# Engineering a nanobody against thioredoxin

The target was a eukaryotic thioredoxin: MVKSIESYDEFKQIINNGKVVVIDFWATWCGPCKVISPIFEKLGQKEEFSSIEYYKVDVDAQEQIAQEVAVRAMPTFIAFKNGEKIGSTVGANPGGLEKFLKEVVTA

The starting nanobody, numbered sequentially rather than by an antibody scheme, was: EVQLVESGGGLVQPGRSLTLSCAASGFTPSSVIRGWYRQAPGKQRELVAAIRGHMYTYADSVKGRFTISRDNAKNSIYLQMNSLRPEDTALYYCAALDIETGVTYWGQGTQVTVSS

Structure prediction before any mutation:
Amino acid sequence: MVKSIESYDEFKQIINNGKVVVIDFWATWCGPCKVISPIFEKLGQKEEFSSIEYYKVDVDAQEQIAQEVAVRAMPTFIAFKNGEKIGSTVGANPGGLEKFLKEVVTA
Amino acid sequence: EVQLVESGGGLVQPGRSLTLSCAASGFTPSSVIRGWYRQAPGKQRELVAAIRGHMYTYADSVKGRFTISRDNAKNSIYLQMNSLRPEDTALYYCAALDIETGVTYWGQGTQVTVSS
């Protein structure tokens, strides 16, 4: 369900594909990222959010992507549509993440 | 050779503050993740906070109370610990992780005890 973005070119294609895209920015050294990741996967499987496309980016493997979006605190979830950031939420907060998905699903 | 030296631990009362310091030598700071871990008796070592460049993370249990910072000129990191609680009692380790090699370097640890 949640797919890894493996290049900068792929990132640019994904955020410009015409759909609402939500990306989990994570790192292997980020303990809270590991806690929230399965929750993000489970939320993305809910029918109410089925129009959203879900991805993840390892900020250490994709330094150019991380720099372009200016990630600081982790985990950070960013929503894109038509190449533009339409919202973000920071932290390993399941309720906050679900609220964020509800806000962006109709974009 | 990488060396990490922690200082600043001690015995403090609940609600008080401490600042831990970790001086490092033997590596280039730009390519290394710097962090603080802790281990309480009978528990596994856990992440407290980590920083790489402008990116950082905190364990939920210390968020809002602890702050990691760095001084690249001194090749040092710090942990400001505010509003200390008895459950913060642990041996605190400074760590440096080289992402390219996967090697983690550890200090010897500094004891923090929060007790009446």

All structures and effects on binding described here came from prediction, not from experiment.

## Round 1: His54Asn + Thr57Ser

Both changes lay in the binder's CDR2 loop. His54 only grazed target Arg72, whereas Thr57 rested against target Trp29 and Cys30 and hydrogen-bonded to the backbone of Met74. Predicted affinity was lower than for the starting design, which remained the template. The variant could not be placed reliably on the target. Losing the threonine methyl group may have loosened the packing, but either change could have been responsible.

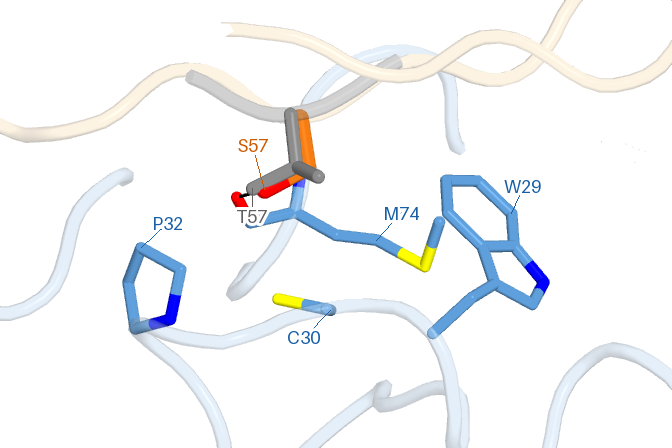
Thr57Ser near target Trp29, Cys30, Pro32 and Met74, with the old side chain in gray, the new one in orange and target residues in blue. These views use one predicted model apiece and draw its polar contacts as dashes; the text follows the consensus of the predictions, so the two can differ.

## Round 2: Tyr58Ile

Tyr58, also in CDR2, made only glancing contact with target Pro32. Isoleucine gave a higher predicted affinity, and this variant became the template. Ile58 was just as peripheral, but binder Asp60 now met target Ala92, and binder Lys63 hydrogen-bonded to the backbone of target Val90. Binder Met55 lost contact with target Trp29. The benefit was probably indirect, with the smaller side chain perhaps letting nearby residues settle against the target.

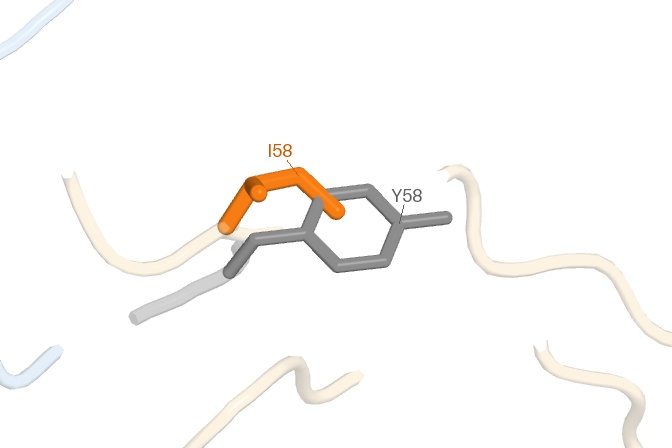
Tyr58Ile, with no target residue near enough to be drawn.

## Round 3: Met55Glu

In the new template, Met55 of CDR2 lay against target Val59. With glutamate there, predicted affinity was lower. The nanobody adopted a different pose, in which Glu55 had no consistent partner. A carboxylate is costly to remove from water and was probably a poor match for this nonpolar patch.

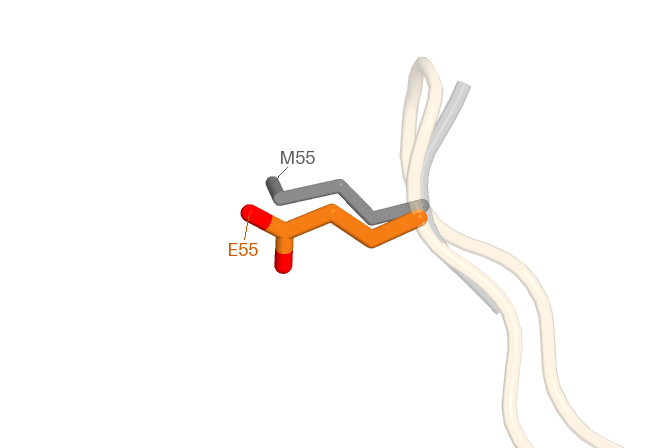
Met55Glu, with the template superimposed on the variant's pose and no target residue near enough to be drawn.

## Round 4: Arg52Lys + Met55Val

Arg52 of CDR2 packed against target Trp29 and Asp60 and formed salt bridges with target Asp60 and Glu63, while binder Met55 touched target Val59. The pair lowered predicted affinity, and no dependable pose emerged. Lysine kept the charge but lacked arginine's flat guanidinium group, and valine was shorter than methionine and branched. Either difference might have mattered.

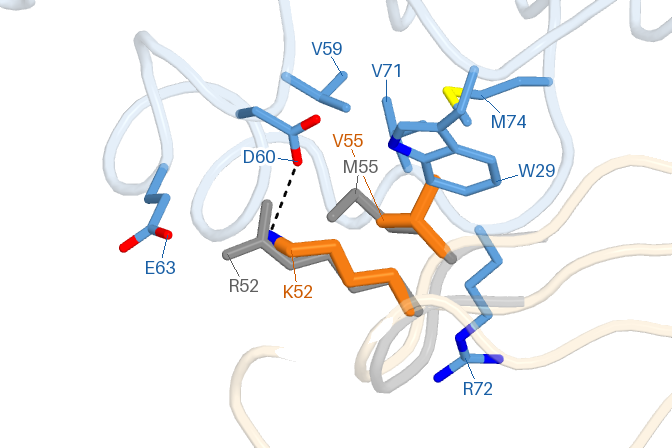
Arg52Lys + Met55Val among target Trp29, Val59, Asp60, Glu63 and Val71.

## Round 5: Thr57Phe

Binder Thr57 combined packing against target Trp29 and Cys30 with a hydrogen bond to the Met74 backbone. Predicted affinity was much lower with phenylalanine, and the arrangement of the complex became uncertain. The ring offered no hydroxyl group and was probably too large for the space.

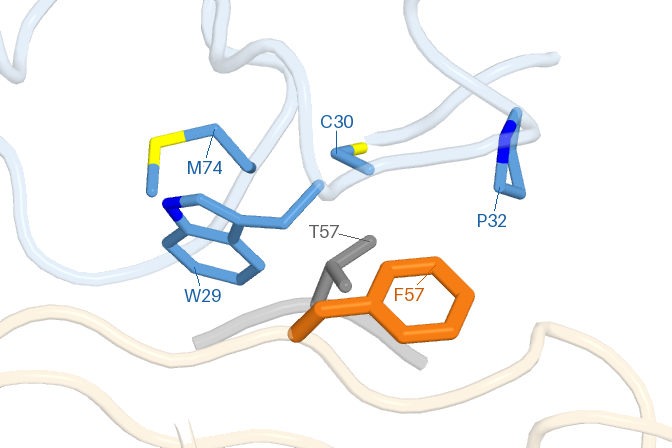
Thr57Phe beside target Trp29, Cys30, Pro32 and Met74.

## Round 6: Tyr56Arg + Thr57Ser

Tyr56 of CDR2 formed backbone-to-backbone hydrogen bonds with target Arg72 and Met74 and lay against Arg72 and Ala73. Its neighbor Thr57 contacted target Trp29, Cys30 and Met74. The double change had a far lower predicted affinity and gave no trustworthy pose. The new arginine may have been repelled by target Arg72, although its effect could not be separated from that of the serine.

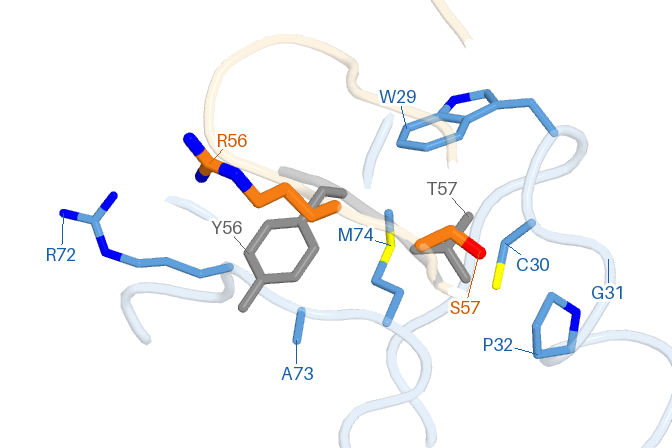
Tyr56Arg + Thr57Ser, superimposed on the template's pose, with target Trp29 to Pro32 and Arg72 to Met74.

## Round 7: Met55Trp

Binder Met55, in contact with target Val59, was exchanged for the largest aromatic residue. Predicted affinity was lower. Yet Trp55 touched target Trp29, Val59, Glu63, Ala66 and Val71 and hydrogen-bonded to the Val71 backbone, so the contacts did not explain the result. Accommodating the rigid ring may have cost more than the extra packing returned.

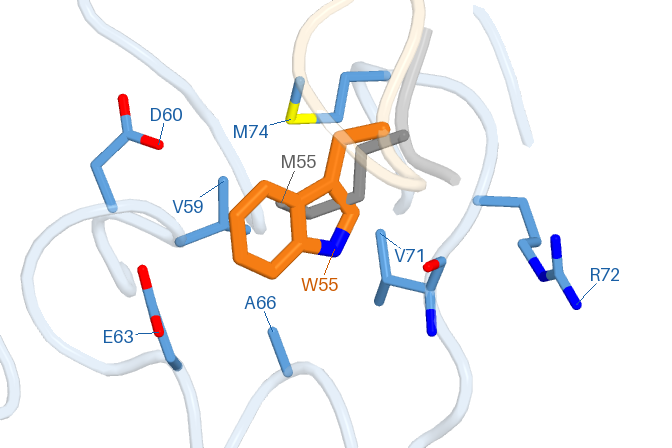
Met55Trp among target Val59, Glu63, Ala66 and Val71.

## Round 8: Arg52Leu

Binder Arg52 lay against target Trp29 and paired with the acidic Asp60 and Glu63 of the target. Leucine made predicted affinity much lower and left the pose unresolved. This single change showed the importance of the arginine, which probably supplied both a complementary charge and a flat surface for the tryptophan.

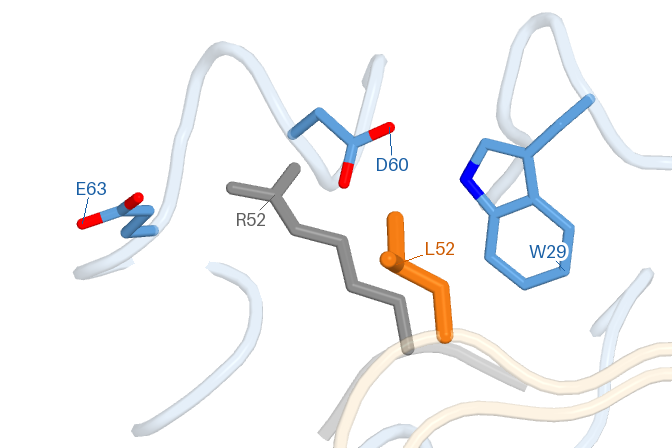
Arg52Leu beside target Trp29, Asp60 and Glu63.

## Round 9: Tyr56Thr

Binder Tyr56 covered target Arg72 and Ala73 while its backbone paired with Arg72 and Met74. With threonine, predicted affinity was far lower, and no reliable complex was obtained. Threonine could in principle have made the same backbone bonds, which suggested that the aromatic ring helped hold them in place.

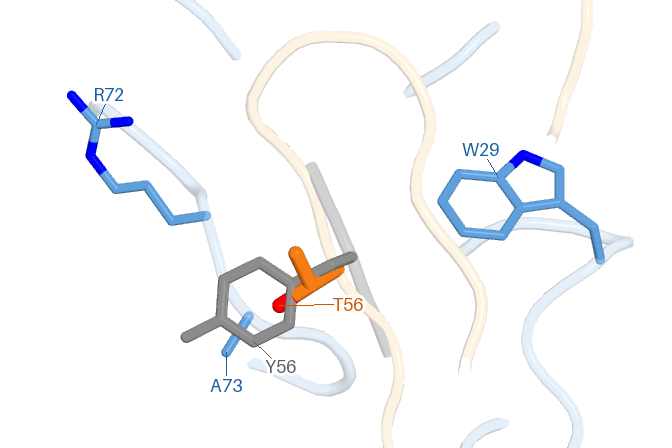
Tyr56Thr, superimposed on the template's pose, with target Trp29, Arg72 and Ala73.

## Round 10: Ala50Phe + Tyr56Arg

Ala50 of CDR2 touched target Trp29, and binder Tyr56 ran along target Arg72 to Met74. Together these changes gave a much lower predicted affinity, with no well-defined pose. Crowding of the tryptophan and loss of the ring at position 56 were both plausible causes.

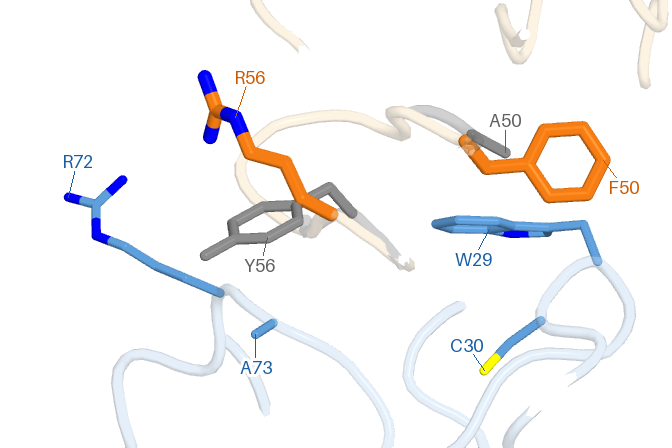
Ala50Phe + Tyr56Arg, superimposed on the template's pose, with target Trp29, Cys30, Arg72 and Ala73.

## Round 11: Met55Thr

Threonine replaced binder Met55, the partner of target Val59. Predicted affinity was much lower, and the nanobody's placement became uncertain. A short, branched, polar side chain was probably unable to fill the nonpolar space that methionine had reached.

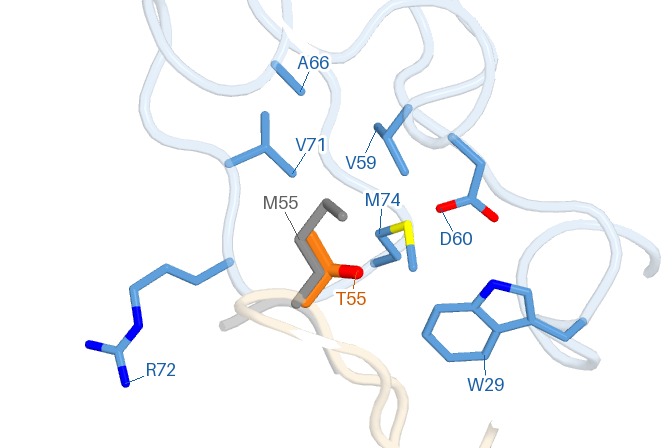
Met55Thr among target Trp29, Val59, Ala66 and Val71.

## Round 12: Met55Lys

Lysine offered a flexible chain resembling that of binder Met55, which touched target Val59. The variant had a far lower predicted affinity and could not be positioned with confidence. Taken with the glutamate result, this suggested that the site disfavored charge of either sign.

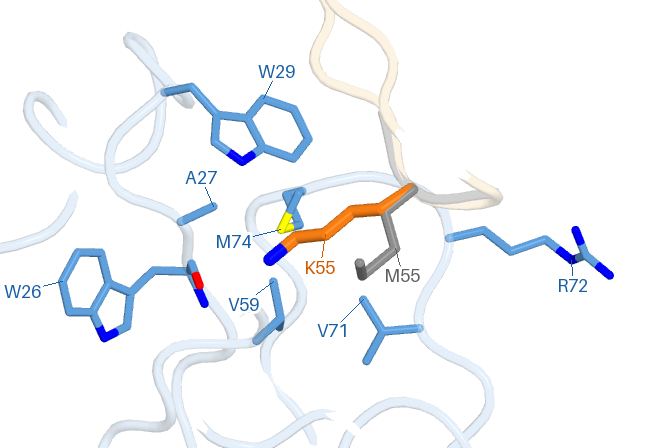
Met55Lys, superimposed on the template's pose, with target Trp26, Trp29, Val59 and Val71.

## Round 13: Ala50Val

Binder Ala50 sat against target Trp29, and valine enlarged it by two methyl groups. Predicted affinity was much lower, and no convincing pose was found. There was probably little room beside the tryptophan for anything larger than alanine, a reading consistent with round 10.

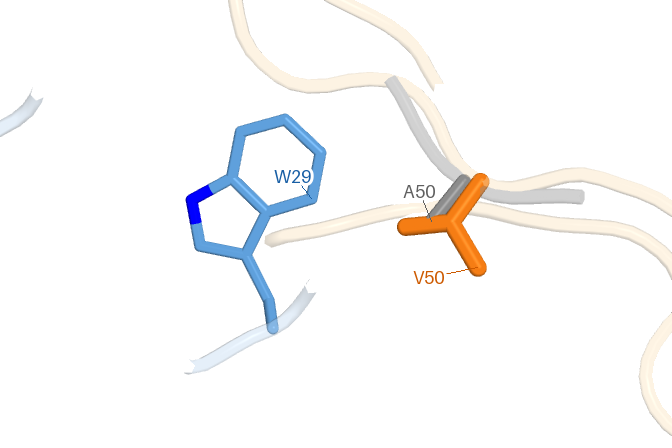
Ala50Val beside target Trp29.

## Round 14: Thr101Glu

Thr101, in the binder's CDR3, had no persistent contact with the target. Predicted affinity was higher with glutamate, and the change joined Tyr58Ile in the template. Glu101 had no regular partner either, although binder Met55 now reached target Val71 as well as Val59. No direct contact explained the gain, which may have reflected an effect on loop shape or overall charge.

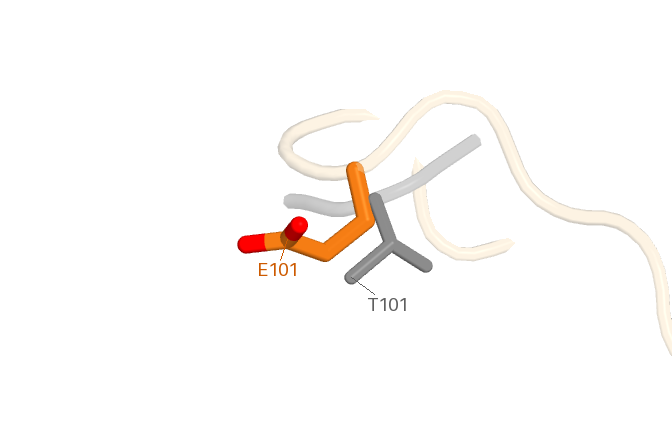
Thr101Glu, with no target residue near enough to be drawn.

## Round 15: Ile33Thr + Met55Arg

Ile33 of CDR1 leaned on target Trp29, and binder Met55 on target Val59 and Val71. Predicted affinity was far lower than for the template. The pose shifted, neither new residue held a contact, and binder Arg52 lost its salt bridge to target Glu63. Making two nonpolar contacts polar was the likely cause, though the share of each was unknown.

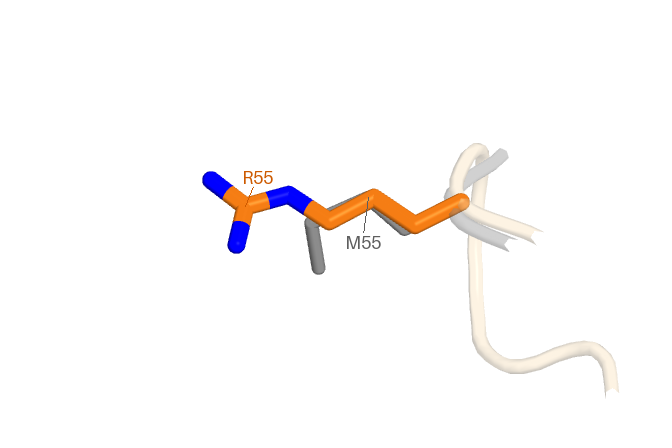
Met55Arg, with the template superimposed on the variant's pose and no target residue near enough to be drawn.

## Round 16: Ile33Pro + Tyr56Trp

Binder Ile33 touched target Trp29, while binder Tyr56 paired with the target's Arg72 to Met74 segment. This combination had a higher predicted affinity and was carried into the template. Pro33 and Trp56 kept their predecessors' contacts, including the backbone hydrogen bonds. Binder His54 now packed against target Arg72 and binder Thr57 against target Pro32, although binder Arg52 lost its salt bridge to target Glu63. A closer fit of CDR2 may have outweighed that loss, but neither change was tested alone.

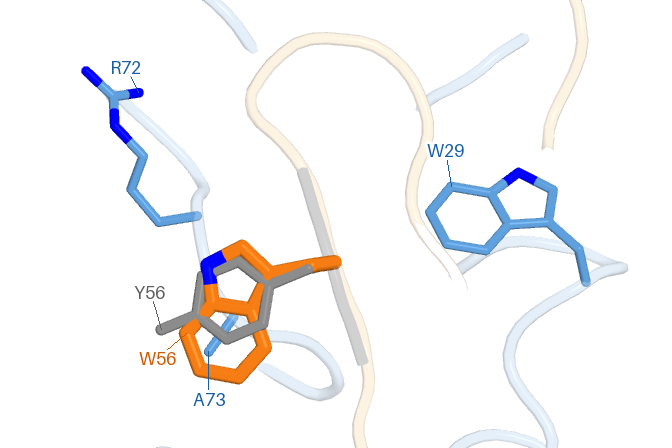
Tyr56Trp beside target Trp29, Arg72 and Ala73.

## The resulting design

The best design carried Ile33Pro + Tyr56Trp + Tyr58Ile + Thr101Glu. Its predicted affinity was much higher than that of the starting nanobody, and its interface was modelled with confidence.

Its sequence was: EVQLVESGGGLVQPGRSLTLSCAASGFTPSSVPRGWYRQAPGKQRELVAAIRGHMWTIADSVKGRFTISRDNAKNSIYLQMNSLRPEDTALYYCAALDIEEGVTYWGQGTQVTVSS

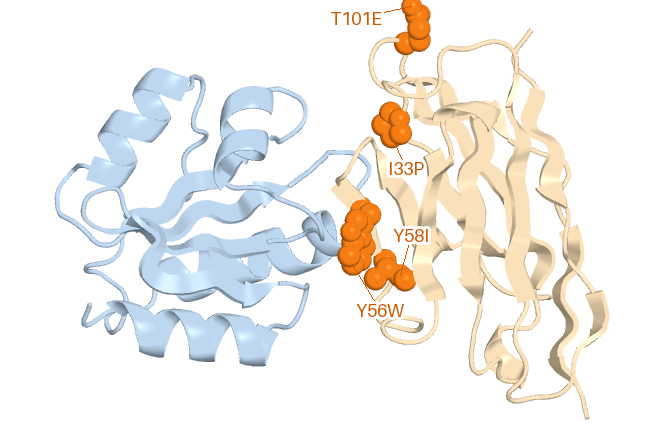
The whole complex, with thioredoxin in pale blue, the nanobody in pale orange and the side chains that differ from the start as orange spheres.

## What this target wanted from a binder

The predictions favored an interface carried mainly by CDR2 and centered on target Trp29. Around that ring they favored a nonpolar residue at binder position 33, a small alanine at 50, and an arginine at 52 that also paired with target Asp60. The further salt bridge to target Glu63 appeared dispensable.

At binder position 55, flexible, uncharged methionine suited target Val59 and Val71 better than any replacement tried. Position 56 did best with an aromatic side chain against target Arg72 and Ala73, its backbone bonded to Arg72 and Met74. At binder position 57, threonine provided both compact packing and a hydrogen bond. Ile58 and Glu101 raised predicted affinity without close contacts of their own.

The predictions argued against added bulk at 50 or 57, loss of the arginine at 52 or the ring at 56, and charged, short or oversized side chains at 55, where even a wider set of contacts did not bring a higher predicted affinity.